Biochemist: The target is a cytotoxic translational repressor from a Methanomicrobiales toxin-antitoxin system. Our binder is a nanobody, and both chains are numbered sequentially.

Target: MPYTVIWTEKALKNLKKLPRETAARIVAAVERTRANPLDHLHPLRGSPYFKLRVGNYRVILDLRKKAMIVYVIKVGKRENVYDRI

Starting binder: QVQLQESGGGLVQAGGSLRLSCAASGTTSGVLYWGWYRQAPGKEREFVATILINDLTVYADSVKGRFTISRDNAKNTVYLQMNSLKPEDTAVYYCAVQLASDPARAYWGQGTQVTVSS

Co-folded model of the target and the binder:
Amino acid sequence: MPYTVIWTEKALKNLKKLPRETAARIVAAVERTRANPLDHLHPLRGSPYFKLRVGNYRVILDLRKKAMIVYVIKVGKRENVYDRI
Amino acid sequence: QVQLQESGGGLVQAGGSLRLSCAASGTTSGVLYWGWYRQAPGKEREFVATILINDLTVYADSVKGRFTISRDNAKNTVYLQMNSLKPEDTAVYYCAVQLASDPARAYWGQGTQVTVSS
């Protein structure tokens, strides 16, 4: 069974601020990770979180392997998405 | 208790159409996310379409232009209009919802069978 994707309120607010086409690409990219998250996600240094690259944007995710859940924590441009992780 | 009920599945010839519905009961919460997923025999469950709170819609490449997701907030229901159906669309279709009142959890329906004959 593929992972369940849960969008946090912060991540949803981040998406609402983006151009529609960009937000759609980000959601599609996250949905593609469900079957094999580790094939698509890269660990963040010094953090339990992962990242997914979508053009100039980054998605920060919390991967809970035992629960089979991927929490989408935040979305932002690469130059500032890592602030206050 | 939150429950999701899918309906609208069935047998249809290739080129035909079906409209799936999924109604959530047992909650007055707003919906953050509706999704449709499908699972064909011997394959993993795959993403089909989603609609977010701001009506952003996203589709899998395999269904773009043929399927349309929509919702009716007054009925607490999400729909999937499936047009130009192909045998490869044959699957059990599942709805899922993420509620504002319980944002750390997704709720899943039991599924509805769609069979597309050639």
């Amino acid at each position: 069974m593929p992972y369940t994707v849960i969008w946090t309120e912060k991540a949803l607010k981040n998406l609402k601020k983006l151009p529609r086409e960009t937000a759609a690409r980000i959601v599609a990219a996250v949905e593609r990770t469900r079957a094999n998250p580790l094939d698509h996600l890269h660990p963040l240094r010094g953090s339990p979180y992962f990242k997914l690259r979508v053009g100039n944007y980054r998605v920060i995710l919390d991967l809970r392997k035992k629960a089979m859940i991927v929490y989408v924590i935040k979305v932002g441009k690469r130059e500032n998405v890592y602030d206050r992780i | 208790q939150v429950q999701l009920q899918e309906s609208g599945g069935g047998l249809v010839q290739a080129g035909g159409s079906l409209r799936l519905s999924c109604a959530a009961s047992g909650t007055t919460s707003g919906v953050l996310y509706w999704g449709w997923y499908r699972q064909a025999p011997g394959k993993e469950r795959e993403f089909v379409a989603t609609i977010l709170i701001n009506d952003l819609t996203v589709y899998a490449d395999s269904v773009k232009g043929r399927f349309t997701i929509s919702r009716d907030n007054a009925k607490n229901t999400v729909y999937l209009q499936m047009n130009s159906l192909k045998p490869e669309d044959t699957a059990v279709y599942y709805c899922a919802v993420q509620l504002a009142s319980d944002p750390a959890r997704a709720y899943w329906g039991q599924g509805t069978q769609v069979t597309v004959s050639s």

Where is the site?

Structural biologist: It spans the target's N-terminal strand, around Ile6 and Trp7, and the helices running from Glu9 to Arg34. Every structure and every gain, loss or tie we discuss is computed, not measured.

Biochemist: Does the binder bind better with Leu56 to Phe, in CDR2?

Structural biologist: No, it is predicted to be far worse. Leucine rests against the target's Arg20, Ala23 and Ala24, whereas phenylalanine yields no reliable pose. The ring may be too bulky against that helix.

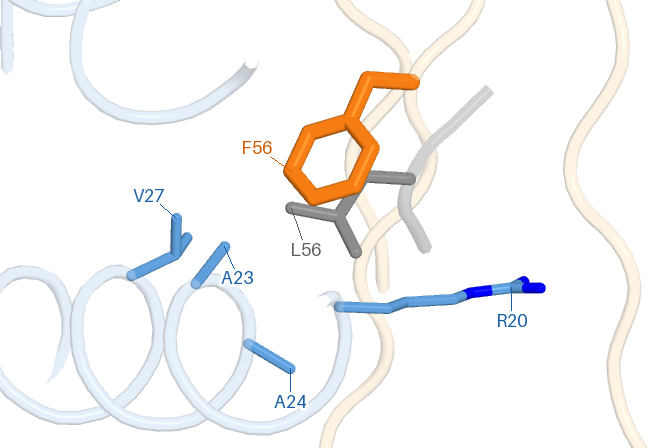
Leu56 to Phe near target Arg20, Ala23 and Ala24, with the old side chain gray, the new orange and target residues blue. In every panel, a dashed line is a polar contact in that particular model; the text counts only contacts that most of the models share.

Biochemist: Would Ala104 to Val, in CDR3, disrupt binding?

Structural biologist: Yes, predicted binding weakens. Both side chains only graze the target's Ile6 and Tyr71, so the contacts don't explain it.

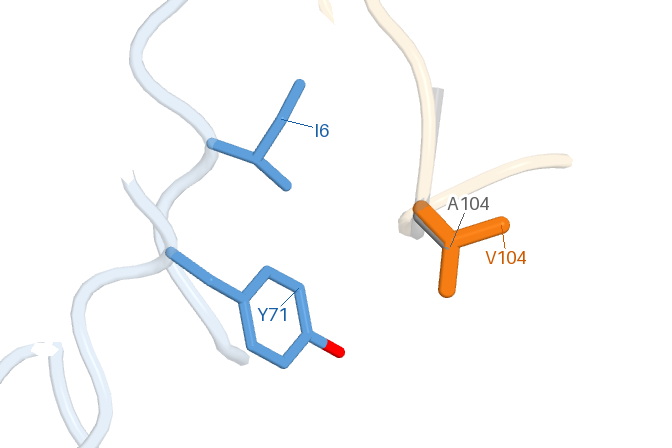
Ala104 to Val near target Ile6 and Tyr71.

Biochemist: Does Leu32 to Phe, in CDR1, reduce the binder's hold?

Structural biologist: Yes, the predicted hold falls sharply. Leucine meets the target's Leu12, but with phenylalanine no dependable complex emerges. An aromatic ring probably fits poorly here.

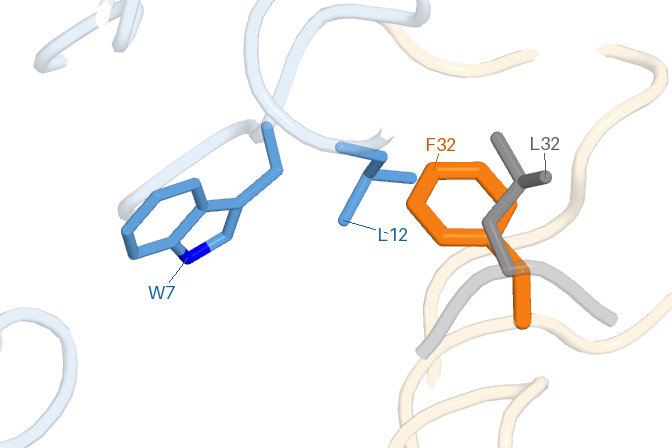
Leu32 to Phe near target Trp7 and Leu12.

Biochemist: Do Thr57 to Tyr, Val58 to Met, Gln98 to Val and Ala104 to Leu together tighten or loosen the complex?

Structural biologist: They loosen the modelled complex greatly, leaving its pose uncertain. Val58 normally covers the target's Ala24, Val27 and Ala28, while Gln98 hydrogen-bonds to the target's Trp7 backbone, which valine's side chain cannot do. No single mutation can be blamed.

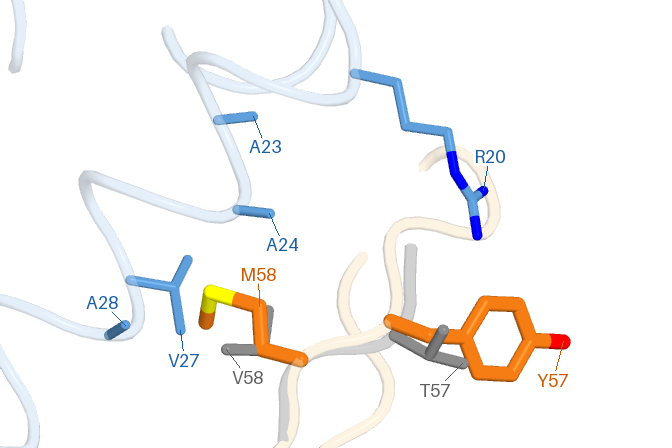
Val58 to Met and Thr57 to Tyr, laid onto the earlier pose, near target Ala24, Val27 and Ala28.

Biochemist: Does it bind better with Ala104 to Pro?

Structural biologist: Yes, predicted binding improves, making this the best design so far. Proline settles against the target's Ile6, which alanine only brushed. Elsewhere, binder Tyr33, Glu44 and Trp108 gain contacts with target Arg34, Asn36 and Pro2, respectively. Since valine fared worse, proline's restraint of the loop may matter more than added bulk.

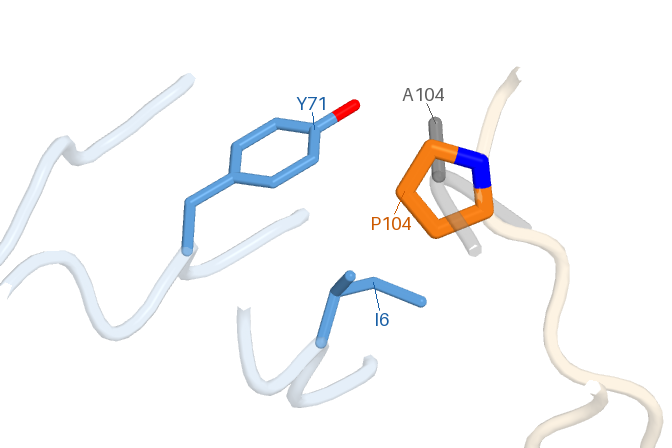
Ala104 to Pro near target Ile6 and Tyr71.

Biochemist: Keeping Pro104, would Asp102 to Arg, in CDR3, disrupt binding?

Structural biologist: No, it enhances predicted binding and joins the best design so far. Aspartate had no lasting contact, while arginine forms a salt bridge with the target's Glu9. Replacing a like charge with a long, oppositely charged side chain plausibly explains the gain.

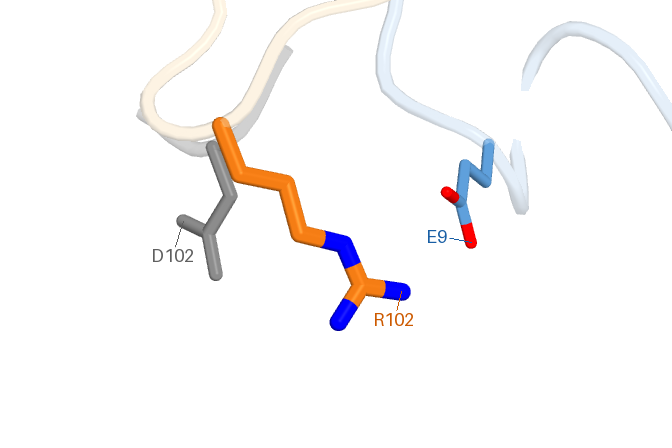
Asp102 to Arg near target Glu9.

Biochemist: On that background, does Tyr33 to Asn, in CDR1, reduce the hold?

Structural biologist: Yes, the predicted hold is reduced. Tyrosine lies against the target's Trp7 and hydrogen-bonds to its Val5 backbone and Arg34. Asparagine merely skims Trp7 and seems too short to bridge strand and helix.

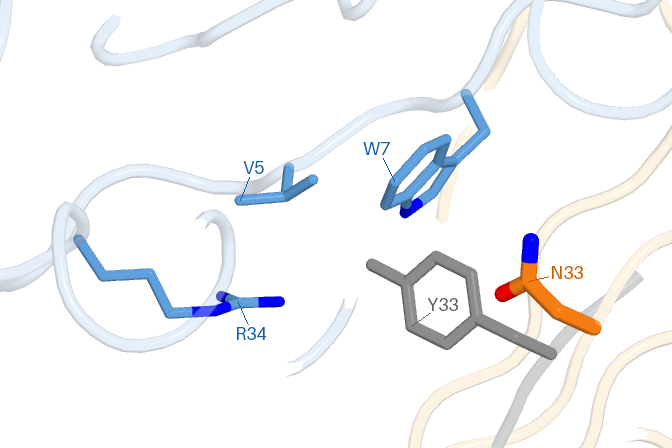
Tyr33 to Asn near target Val5, Trp7 and Arg34.

Biochemist: Does Thr57 to Glu, in CDR2, tighten or loosen the complex?

Structural biologist: Neither; the modelled strength is about the same, so threonine stays. Neither residue steadily engages the target, presumably leaving the new charge without a partner.

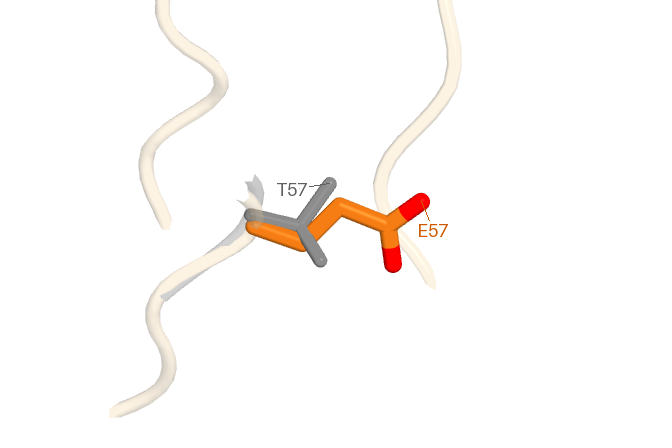
Thr57 to Glu, with no target residue close enough to draw.

Biochemist: Is binding better with Tyr33 to Val, Asn54 to Tyr, Leu56 to Trp and Pro104 to Phe?

Structural biologist: No, it is predicted to be much worse, and the pose shifts. Tyr54, Trp56 and Phe104 find the target's Lys16, Leu15 and Thr8, respectively. But Tyr33's hydrogen bonds vanish, and framework Tyr37 loses the target's Glu31. The new contacts apparently cannot replace the old arrangement.

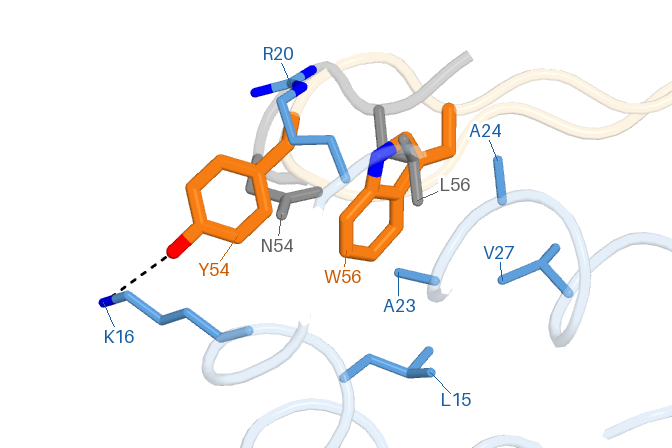
Leu56 to Trp and Asn54 to Tyr near target Leu15, Lys16 and Ala23.

Biochemist: Would Tyr33 to Phe, Leu52 to Lys, Val58 to Thr and Gln98 to Leu disrupt binding?

Structural biologist: Yes, severely in the prediction, which gives no trustworthy pose. The variant removes hydrogen-bonding groups at 33 and 98, and puts charge and polarity beside the target's hydrophobic Val27. Any of these could contribute.

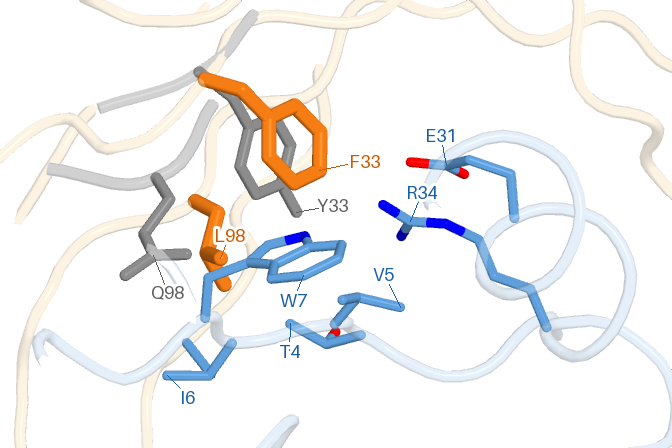
Tyr33 to Phe and Gln98 to Leu, laid onto the earlier pose, near target Val5, Trp7 and Arg34.

Biochemist: Do Leu32 to Tyr, Asp55 to Glu, Leu56 to Gln and Ala106 to Ile reduce the hold?

Structural biologist: Yes, the predicted hold is far weaker. Tyr32 reaches the target's Glu9, and Ile106 meets its Thr4 and Ile6. However, Gln56 only brushes the surface leucine covered, position 55 loses its backbone hydrogen bond to target Arg20, and Tyr33 loses its hydrogen bonds. These losses may outweigh the gains.

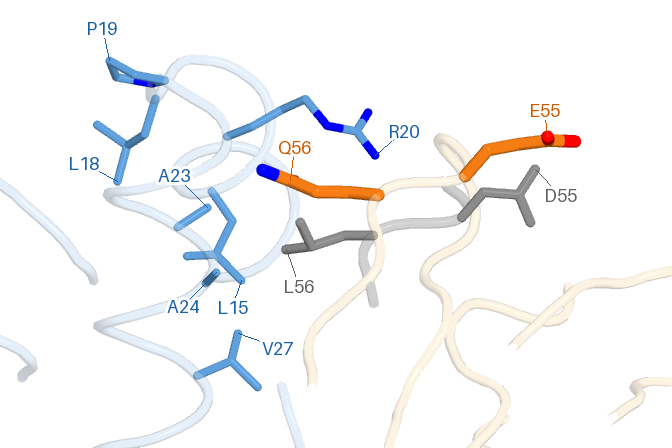
Leu56 to Gln and Asp55 to Glu near target Arg20, Ala23 and Ala24.

Biochemist: Does Ile53 to Asp, in CDR2, tighten or loosen the complex?

Structural biologist: Neither; predicted binding hardly changes, and the variant is set aside. Aspartate turns a glancing contact with the target's Lys16 into a salt bridge. Meanwhile binder Leu52 loses target Val27, and Trp108 loses its hydrogen bond to target Thr4, perhaps cancelling the benefit.

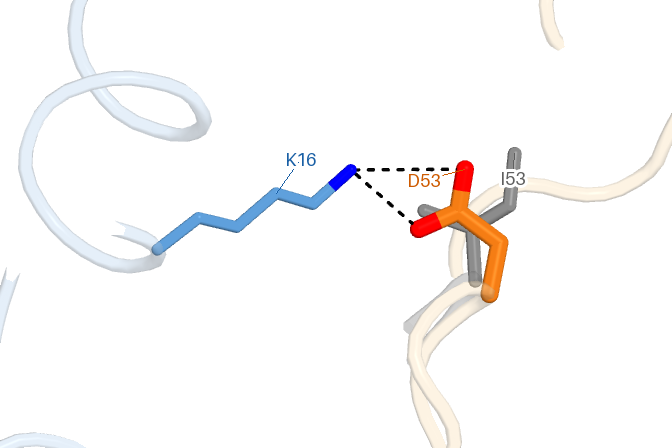
Ile53 to Asp near target Lys16.

Biochemist: Does it bind better with Val31 to Ile, Leu52 to Phe, Ile53 to Val and Asn54 to Asp?

Structural biologist: No, the prediction is about the same, so none is kept. Phe52 extends leucine's contact with the target's Val27 to Trp7, Leu12 and Leu15, while the other new residues contribute little or no contact. Why the broader packing brings no net gain is unclear.

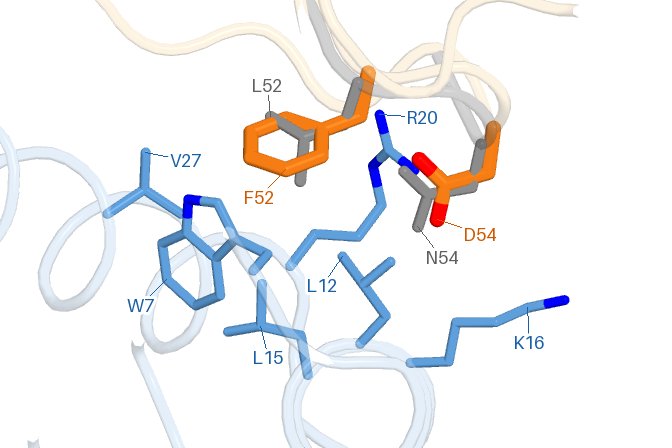
Leu52 to Phe and Asn54 to Asp near target Trp7, Leu12, Leu15, Lys16 and Val27.

Biochemist: Would Leu32 to Ala, Leu52 to Phe, Ile53 to Asp and Ala100 to Leu disrupt binding?

Structural biologist: No, predicted binding improves, and this becomes the best design so far. Phe52 again covers the hydrophobic patch, and Asp53 pairs with the target's Lys16. Ala32 still meets the target's Leu12, which Leu100 grazes. A smaller residue at 32 might accommodate Phe52 better, but the gain belongs to the combination.

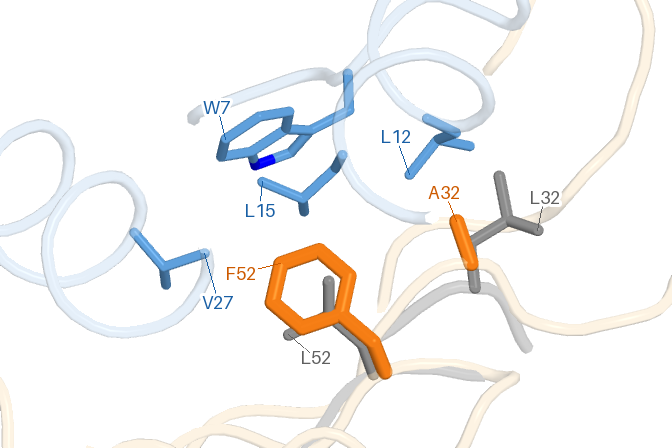
Leu52 to Phe and Leu32 to Ala near target Trp7, Leu12, Leu15 and Val27.

Biochemist: From there, do Leu56 to Pro, Gln98 to Leu, Leu100 to Phe and Arg102 to Ile reduce the hold?

Structural biologist: Yes, the predicted hold drops steeply, with no convincing pose. Leu98 and Ile102 cannot reproduce the hydrogen bond to target Trp7 or the salt bridge to target Glu9, and proline may distort CDR2. Their effects cannot be separated.

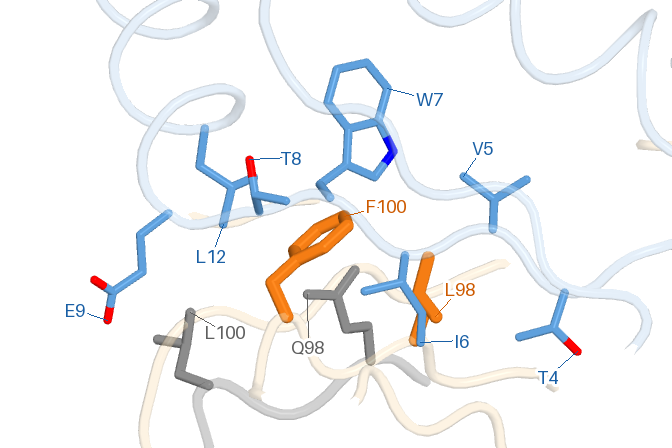
Gln98 to Leu and Leu100 to Phe, laid onto the earlier pose, near target Ile6, Trp7 and Leu12.

Biochemist: Do Tyr33 to Gly, Phe52 to Trp, Asp53 to Glu and Ala106 to Gln tighten or loosen the complex?

Structural biologist: They loosen the modelled complex. Glu53 preserves the salt bridge and Gln106 hydrogen-bonds to the target's Val5 backbone, but Trp52 misses the target's Leu15, and glycine gives up all of Tyr33's contacts. That loss is a plausible contributor, given the asparagine result.

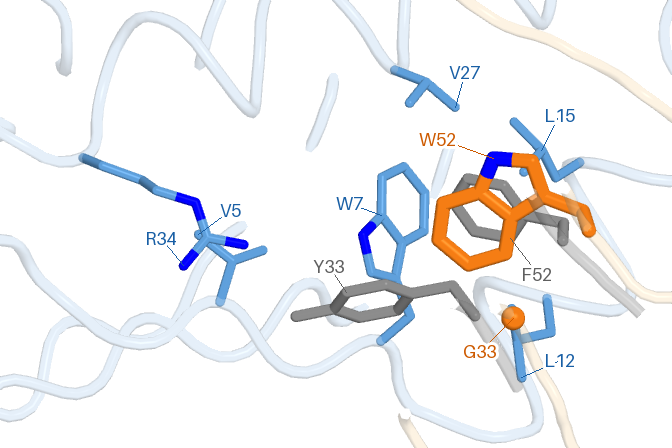
Phe52 to Trp and Tyr33 to Gly near target Trp7, Leu15, Val27 and Arg34.

Biochemist: Is binding better with Thr50 to Ile, in CDR2?

Structural biologist: No, predicted binding is about the same, and threonine stays. Isoleucine sits more fully against the target's Val27, but binder Phe52 and Val58 already cover that residue, so it may add little.

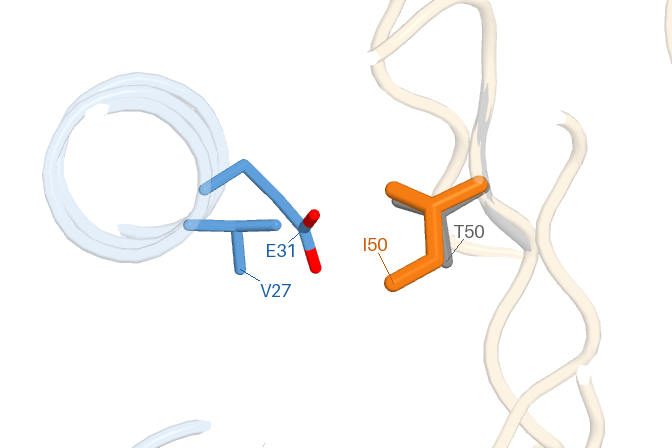
Thr50 to Ile near target Val27 and Glu31.

Biochemist: Would Tyr33 to Ala, Phe52 to Tyr, Asp55 to Tyr and Thr57 to Gly disrupt binding?

Structural biologist: Yes, predicted binding declines. Tyr52 retains the hydrophobic contacts and hydrogen-bonds to the target's Trp7, and Tyr55's backbone bonds to target Arg20. Yet Ala33 has no stable contact, again suggesting that Tyr33 is hard to replace.

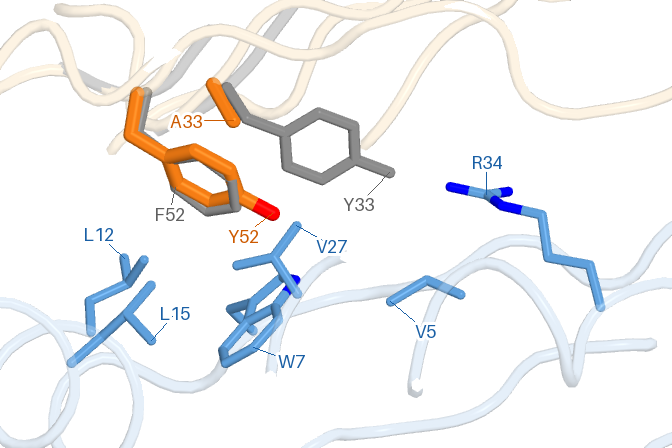
Phe52 to Tyr and Tyr33 to Ala near target Val5, Trp7, Val27 and Arg34.

Biochemist: Which design comes out best overall?

Structural biologist: The one carrying Ala32, Phe52, Asp53, Leu100, Arg102 and Pro104. It is predicted to bind far better than the start, with a confidently modelled interface.

Final binder: QVQLQESGGGLVQAGGSLRLSCAASGTTSGVAYWGWYRQAPGKEREFVATIFDNDLTVYADSVKGRFTISRDNAKNTVYLQMNSLKPEDTAVYYCAVQLLSRPPRAYWGQGTQVTVSS

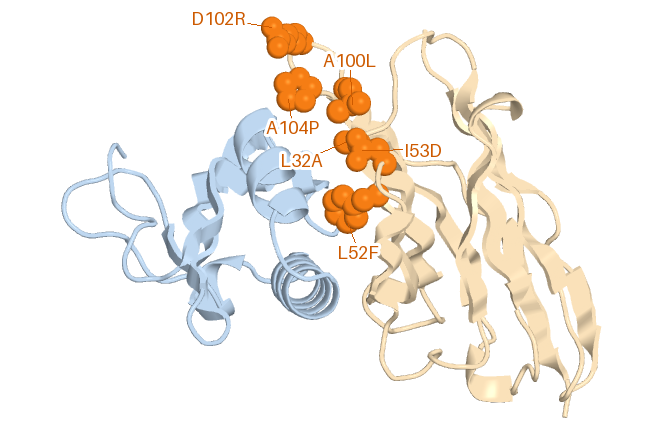
The final complex, with the target pale blue, the binder pale orange and side chains that differ from the start as orange spheres.

Biochemist: What does this target want from a binder?

Structural biologist: Along the target's strand, the predictions favor Tyr33 and Gln98 for backbone hydrogen bonds, with Pro104 against target Ile6. On its helices, they favor aliphatic Leu56 and Val58, framework Tyr37 bonding to target Glu31 and Arg34, and positive Arg102 opposite target Glu9. Aromatic Phe52 over the hydrophobic patch and acidic Asp53 beside target Lys16 are favored as a set with Ala32 and Leu100.

The predictions argue against aromatic rings at 32 or 56, valine at 104 and shrinking Tyr33. Replacing Gln98 with a hydrophobic residue also looks risky, though that evidence comes only from combined mutations.